The target is a MaoC family dehydratase from a Chloroflexota bacterium.

Target sequence: MAYQYDELQEGAELPNEHRTPTTEKVVGFCDATGNAGPQFLDPEFAQEKMGLPGPIVPGNMKQGFLDQYLRRHFGRNQITRLQLNHRRPDVHNAEMTIGGEVTRTYEAEGRRMVDLEIHIDNPQGDRSVRGAATIAFD

Starting nanobody, numbered sequentially along the chain: QLQLVESGGGLVQAGGSMRLSCAASGFSYIFSMGWHRQAPGKQRELVAYIIGIVPFYDDSVKGRFTISRDNTKNTVYLQMNSLKVEDTAVYYCAARVLVDGELLEYWGQGTQVTVSS

The predicted pose of the binder on its target:
Amino acid sequence: MAYQYDELQEGAELPNEHRTPTTEKVVGFCDATGNAGPQFLDPEFAQEKMGLPGPIVPGNMKQGFLDQYLRRHFGRNQITRLQLNHRRPDVHNAEMTIGGEVTRTYEAEGRRMVDLEIHIDNPQGDRSVRGAATIAFD
Amino acid sequence: QLQLVESGGGLVQAGGSMRLSCAASGFSYIFSMGWHRQAPGKQRELVAYIIGIVPFYDDSVKGRFTISRDNTKNTVYLQMNSLKVEDTAVYYCAARVLVDGELLEYWGQGTQVTVSS
């Protein structure tokens, strides 16, 4: 399930994962974390103040999806870098595609390292989140 | 200025039904609205709350009570069916409101619900 270092080559694509952040899931996340902004919960605010078709998914919830994606593929190996660029809002109930690619394999400070591009795409094909991650083996 | 006003309480026989209402006024944004209850000699306990259109229930009332919210999102309702004597309590409307980045809790004055055998 989790990759071993010697299975990873530059240019290798990681499997796509599909997630739908339903309104119920977003509400549950906001309730649990105290992340109570009206942009995440209130359709009238999203439409009238932000010009959006509906409430949006919190950025830290999307970061959680990417963190879980990395942990699924790399297990207990350390994530030493995670940098995200939030390019577009994502609305509730729209299927997201989560993916990534190995961009570099190298050694640094006696550790075996993998750099990754990771991303979330919306159903329209727009890259709503783009990120870079580094995994340290051993 | 900021008010939560409960209505609908009273006396009802066991097995009966009752509907509570809570109207909120003066709030700019309400994160959640809901109901707590306090029986004599007991601590106040959560009954149900709603965030947007998503309801949450204490296990003791699941399947018997339904929380809902009107289109303006300023009024919530608690439909109470299959009432039991142990549901007897003062029912308080509560709202969690985001003020300057902090969730604050506001309470109504309460309405008595008495379930007789």

All structures and binding effects described here were computed, not measured.

## Round 1: Y49R+R96Q+L103N

In the starting binder, Y49 in CDR2 hydrogen-bonded to the target's D31 and rested against it, while R96 in CDR3 formed a salt bridge with the same aspartate. L103, also in CDR3, touched the target's A36.

Y49R+R96Q+L103N was a far poorer predicted binder, with no reliable bound structure. An arginine at 49 may have been unable to replace the one removed from 96, though any of the three mutations could have contributed.

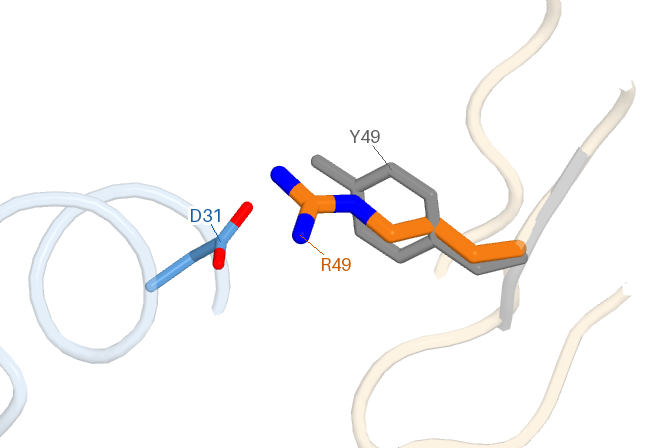
Y49R near target D31, overlaid on the earlier pose, with the old side chain in gray, the new one in orange and the target in blue. The close-ups each come from a single predicted structure, whose polar contacts are dashed; only those that persist from model to model count as bonds in the text.

## Round 2: Y29F+F31L+R96K

In CDR1, the binder's Y29 hydrogen-bonded to the backbone of target A36 and leaned on P38. Binder F31 sat against the target's C30, D31, A36 and L41. Both were mutated, along with the salt-bridging R96.

The predicted effect was negative, and the variant could not be placed on the target with confidence. Each mutation looks conservative, but together they removed a hydroxyl, an aromatic ring and arginine's broad hydrogen-bonding group, any of which may have mattered.

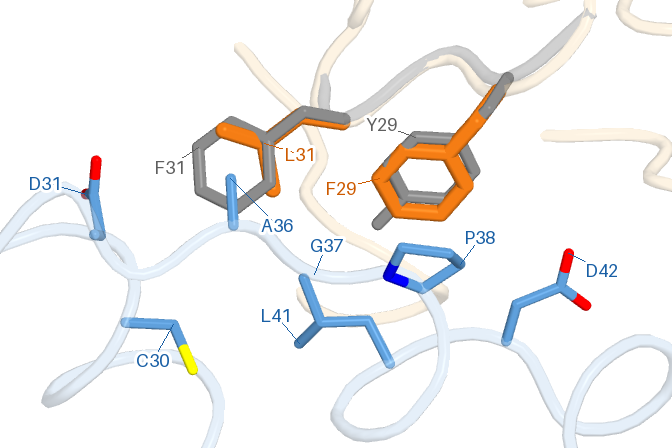
F31L and Y29F overlaid on the earlier pose, near target residues including D31, A36, P38 and L41.

## Round 3: Y29I+I51L+F56L

This round replaced the binder's Y29 and two CDR2 residues: I51, which touched target V27, D31 and L41, and F56, which lay against V27.

The combination was expected to reduce affinity sharply, and it gave no dependable picture of the complex. All three replacements were hydrophobic, so greasiness alone seemed insufficient. The two lost rings, the lost hydrogen-bonding hydroxyl or the altered branching at 51 could each have played a part.

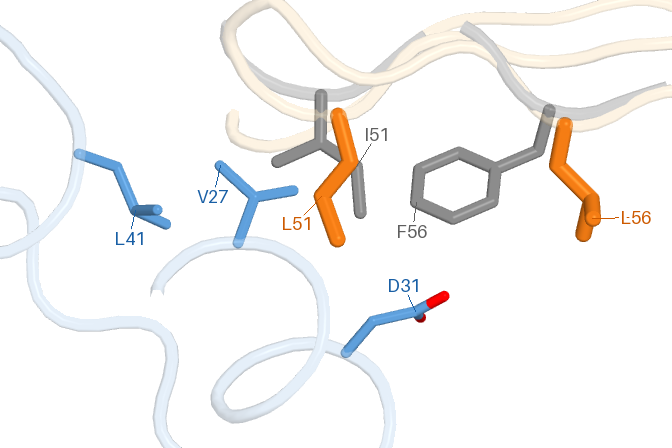
I51L and F56L superimposed on the earlier pose, with target V27, D31 and L41.

## Round 4: F56K

F56K changed only the CDR2 phenylalanine that rested on V27, a helix residue of the target.

The result was a poorer predicted binder than the starting design. K56 made no consistent contact with the target. A valine offers a nonpolar surface and nothing to pair with a charge, so the flexible lysine probably favored solvent over the patch the ring had covered.

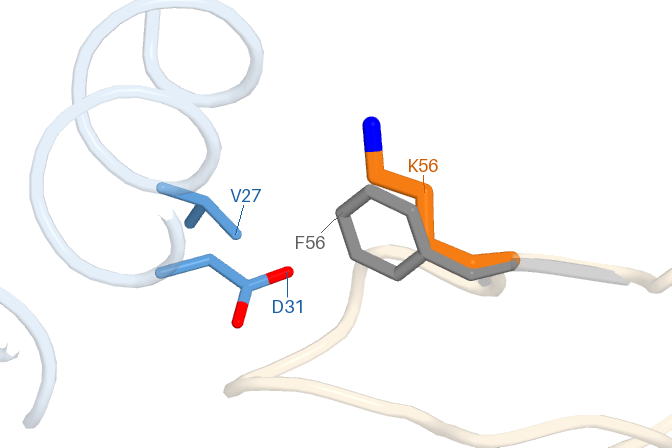
F56K beside target V27 and D31.

## Round 5: Y29F+F31V+R96K

These mutations again altered the binder's Y29 beside target A36 and P38, its F31 beside target A36 and L41, and its salt-bridging R96. This time position 31 received valine.

The predicted effect was strongly negative, and no trustworthy binding arrangement emerged. Round 2 differed only in having leucine at 31 and lost less ground, suggesting that the shorter, beta-branched valine was a worse substitute for the ring.

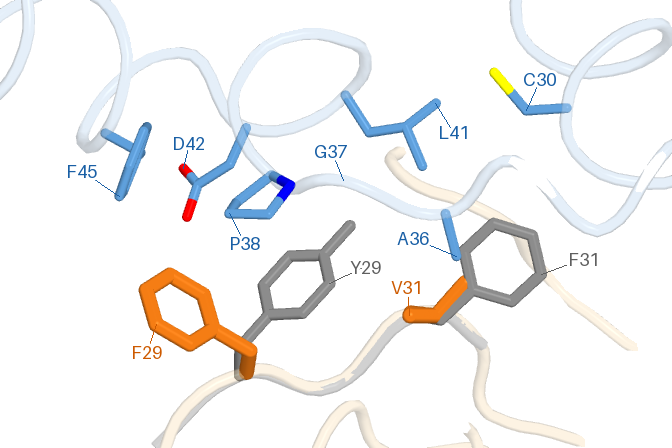
Y29F and F31V laid over the earlier pose, near target residues including C30, A36, P38 and L41.

## Round 6: L103T

The binder's L103 touched A36 in a target loop. L103T put a smaller, more polar side chain at this CDR3 position.

Affinity was expected to fall steeply, and the variant's position on the target was uncertain. In this background, the leucine may have supplied nonpolar contact that the rest of CDR3 could not make up, although that contact alone hardly explains so large a drop.

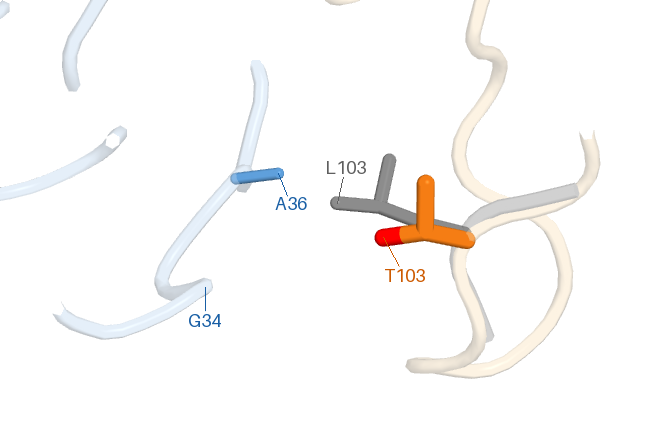
L103T overlaid on the earlier pose, with target G34 and A36.

## Round 7: Y29F+Y49W+I51V

Both hydrogen-bonding tyrosines of the binder changed here: Y29, paired with the backbone of target A36, and Y49, paired with target D31. I51V also shortened the side chain touching target V27, D31 and L41.

This made a much poorer predicted binder, without a convincing bound model. Losing both hydroxyls was one plausible cause, but the bulk of tryptophan or a gap at 51 could also have been responsible.

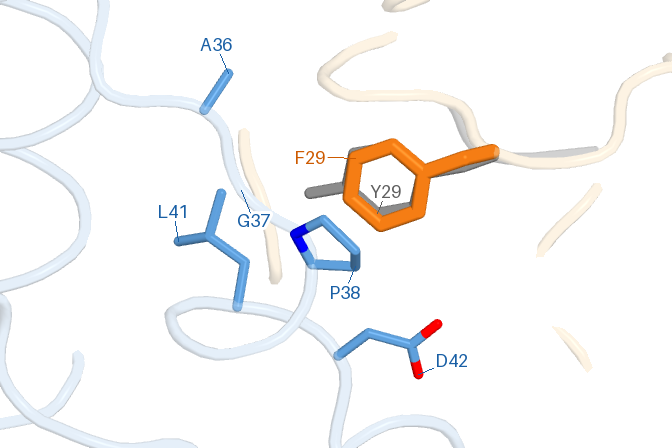
Y29F superimposed on the earlier pose, near target residues including A36, G37 and P38.

## Round 8: L98G

L98 in the binder's CDR3 lay against target A36. L98G removed its side chain entirely.

The mutation was expected to reduce affinity greatly, and the complex could not be modelled reliably. Glycine leaves nothing to cover the alanine and makes a backbone more flexible, so the cost may have come from both lost packing and a looser CDR3.

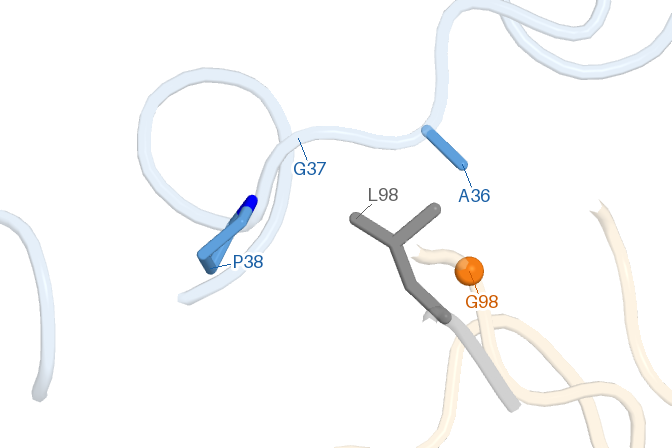
L98G laid over the earlier pose, with target A36, G37 and P38.

## Round 9: I51V+R96K+L103T

Three binder side chains became smaller: I51, which met target V27, D31 and L41; R96, the charged partner of target D31; and L103, next to target A36.

The predicted effect was large and negative, leaving the new contacts uncertain. L103T had already done similar damage alone in this background, so the round revealed little about I51V or R96K.

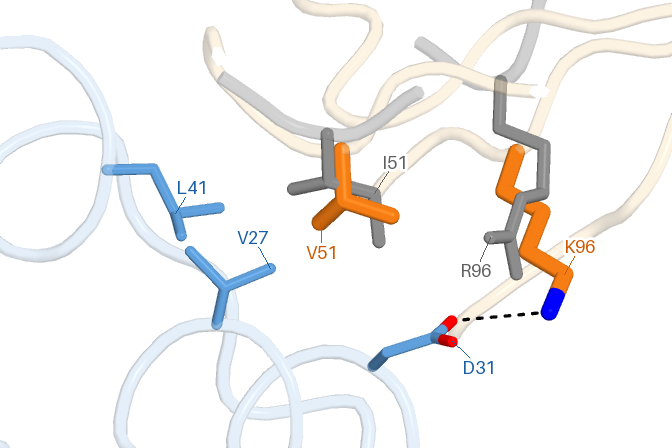
I51V and R96K with target V27, D31 and L41.

## Round 10: F31L+I51N+V54Y

The binder's F31 and I51 both touched target D31 and L41, while V54 in CDR2 sat against target E24 and V27.

F31L+I51N+V54Y was a far poorer predicted binder with no well-defined placement, so the starting nanobody remained the best design so far. A polar asparagine likely suited the nonpolar V27 and L41 badly, though its effect could not be separated from the other two mutations.

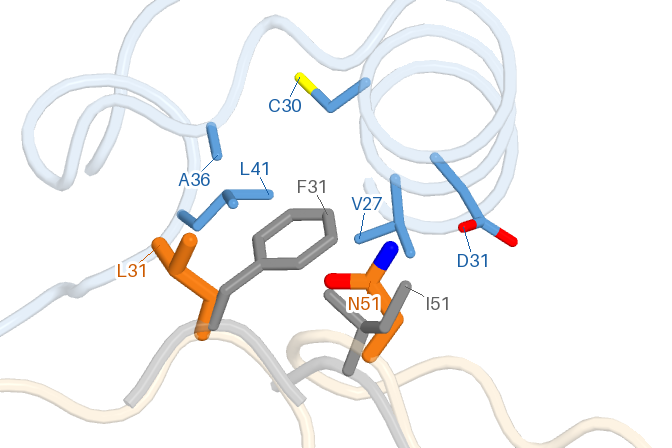
F31L and I51N overlaid on the earlier pose, with target V27, C30, D31, A36 and L41.

## Round 11: S28T+Y49K+L103V

S28 in the binder's CDR1 had no lasting contact with the target. Y49 hydrogen-bonded to target D31, and L103 touched target A36.

Together, the mutations were expected to enhance affinity, and all three were carried forward. K49 formed a salt bridge with target D31, V103 met target G34, and T28 still had no regular partner. Elsewhere, binder I53 reached target P43, and R96 added a hydrogen bond to the backbone of target D31. Binder F31 and V54 lost touch with target C30 and E24, respectively. These scattered changes suggest a small shift in how the binder sat, and no single mutation could take the credit.

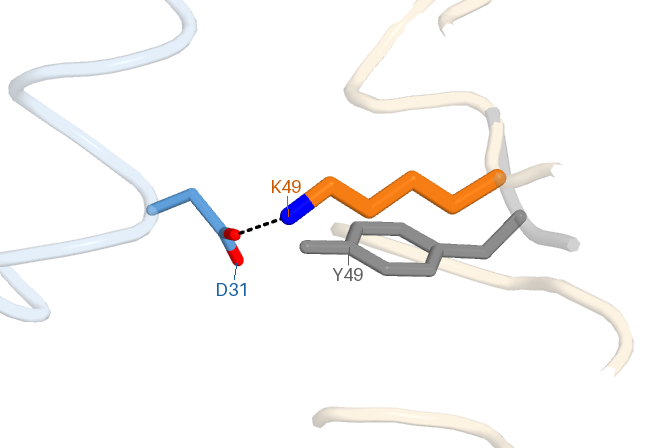
Y49K beside target D31.

## Round 12: F31I

In the new best design so far, the binder's F31 lay against target D31, A36 and L41. F31I exchanged its ring for a branched aliphatic side chain.

The predicted effect was strongly negative, and no reliable complex emerged. With position 31 changed alone, this was the clearest sign that the site probably needed phenylalanine's reach and flat shape as well as its hydrophobicity.

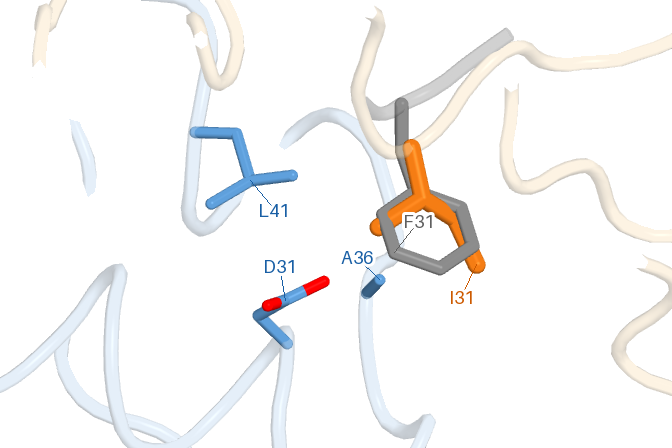
F31I superimposed on the earlier pose, with target D31, A36 and L41.

## Round 13: G52Y+L98W+V103T

G52 in the binder's CDR2 only grazed target L41. In CDR3, L98 touched target A36 and V103 touched target G34.

G52Y+L98W+V103T was a better predicted binder and became the best design so far. Y52 spread across target T23, V27, P43, P55 and H92, W98 covered target A36 and G37, and T103 merely brushed G34. Binder Y29 gained target G37, V54 regained target E24, I53 moved from target P43 to T23, and F31 lost target D31.

The two large rings probably helped by covering more target surface, although neither was tested alone. Their added packing might also explain why threonine at 103, so costly in round 6, was tolerated here.

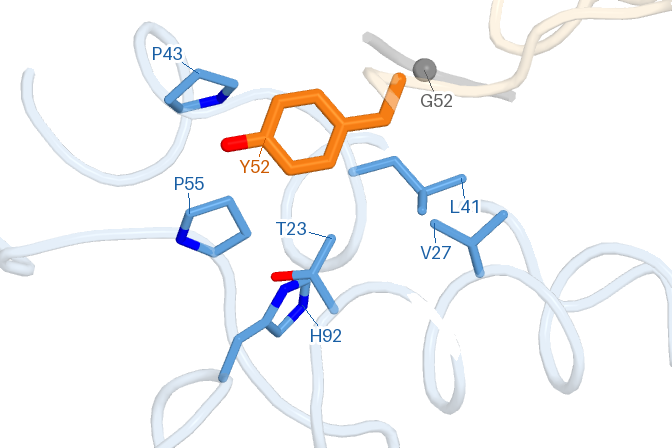
G52Y among target T23, V27, L41, P43, P55 and H92.

## Round 14: K49Y

The binder's K49 formed a salt bridge with target D31. K49Y restored the starting tyrosine.

The predicted effect was positive, and the mutation was kept. Y49 again hydrogen-bonded to D31 and lay against it, while binder W98 gained a hydrogen bond to the backbone of target G34. With R96 already supplying a positive charge, a ring that both packed and donated a hydrogen bond may have been worth more than a second cation. Round 11 may therefore have succeeded despite its lysine.

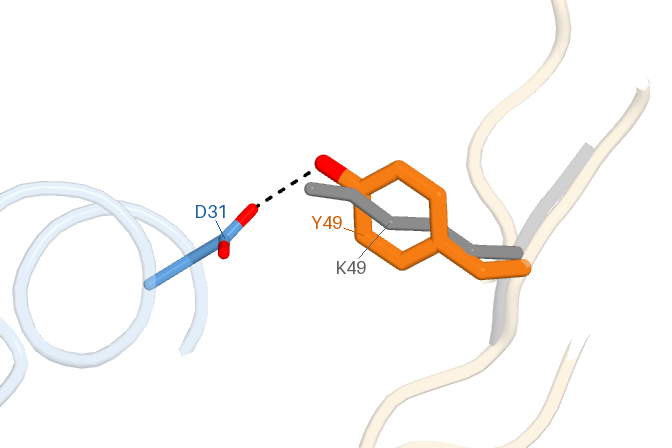
K49Y next to target D31.

## Round 15: F31A+I53Q+R96G

At this stage, the binder's F31 touched target A36 and L41, I53 in CDR2 rested on target T23, and R96 held its salt bridge to target D31.

Replacing all three was expected to reduce affinity severely, and the variant, which had no dependable bound structure, was set aside. Removing both the ring and the charge probably stripped out central contacts, while the part played by I53Q remained unclear.

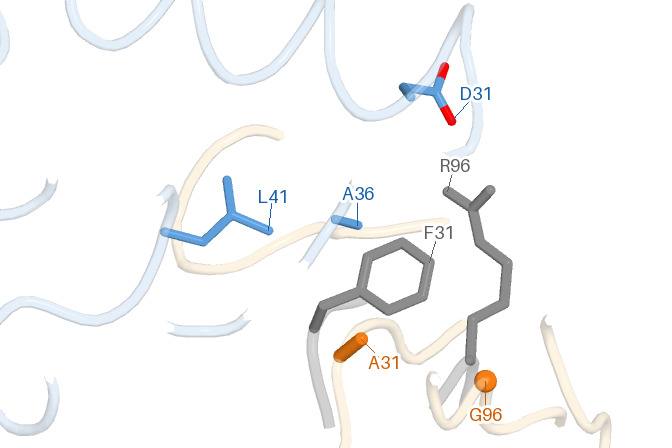
F31A and R96G laid over the earlier pose, with target D31, A36 and L41.

## What the target wants

The best design overall came from round 14. It differed from the start by S28T+G52Y+L98W+L103T and was a far better predicted binder, with a confidently modelled interface.

Final sequence: QLQLVESGGGLVQAGGSMRLSCAASGFTYIFSMGWHRQAPGKQRELVAYIIYIVPFYDDSVKGRFTISRDNTKNTVYLQMNSLKVEDTAVYYCAARVWVDGETLEYWGQGTQVTVSS

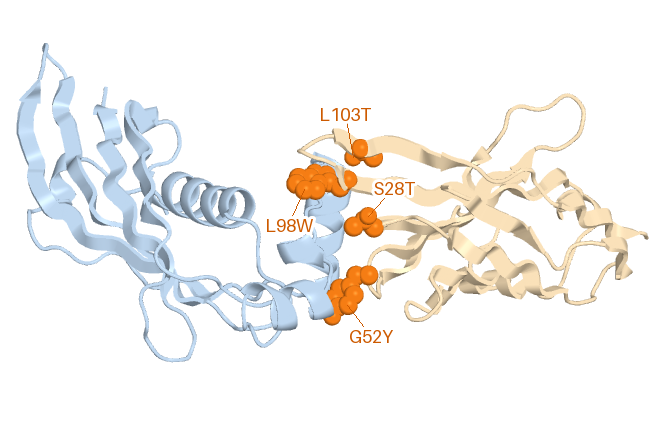
The final complex, with the target in pale blue, the binder in pale orange and side chains that differ from the start as orange spheres.

The predictions favor a binder that meets the target's D31 with an arginine salt bridge from position 96 and a tyrosine hydrogen bond from 49. Around that pair, they favor hydrophobic side chains at binder positions 51, 53, 54 and 56, covering the target helix near T23 and V27.

Aromatic rings carry most of the remaining modelled interface. Binder F31 lies on target A36 and L41, Y52 reaches target P43, P55 and H92, and Y29 and W98 both pack against the target's G34 to P38 loop and hydrogen-bond to its backbone.

Single mutations argue against isoleucine at 31, lysine at 49 or 56, and glycine at 98. Threonine at 103 was tolerated only alongside other changes, including larger rings at 52 and 98. Overall, the predictions favor keeping both partners of D31 and surrounding them with broad aromatic and nonpolar contact, and they disfavor trimming several interface side chains at once.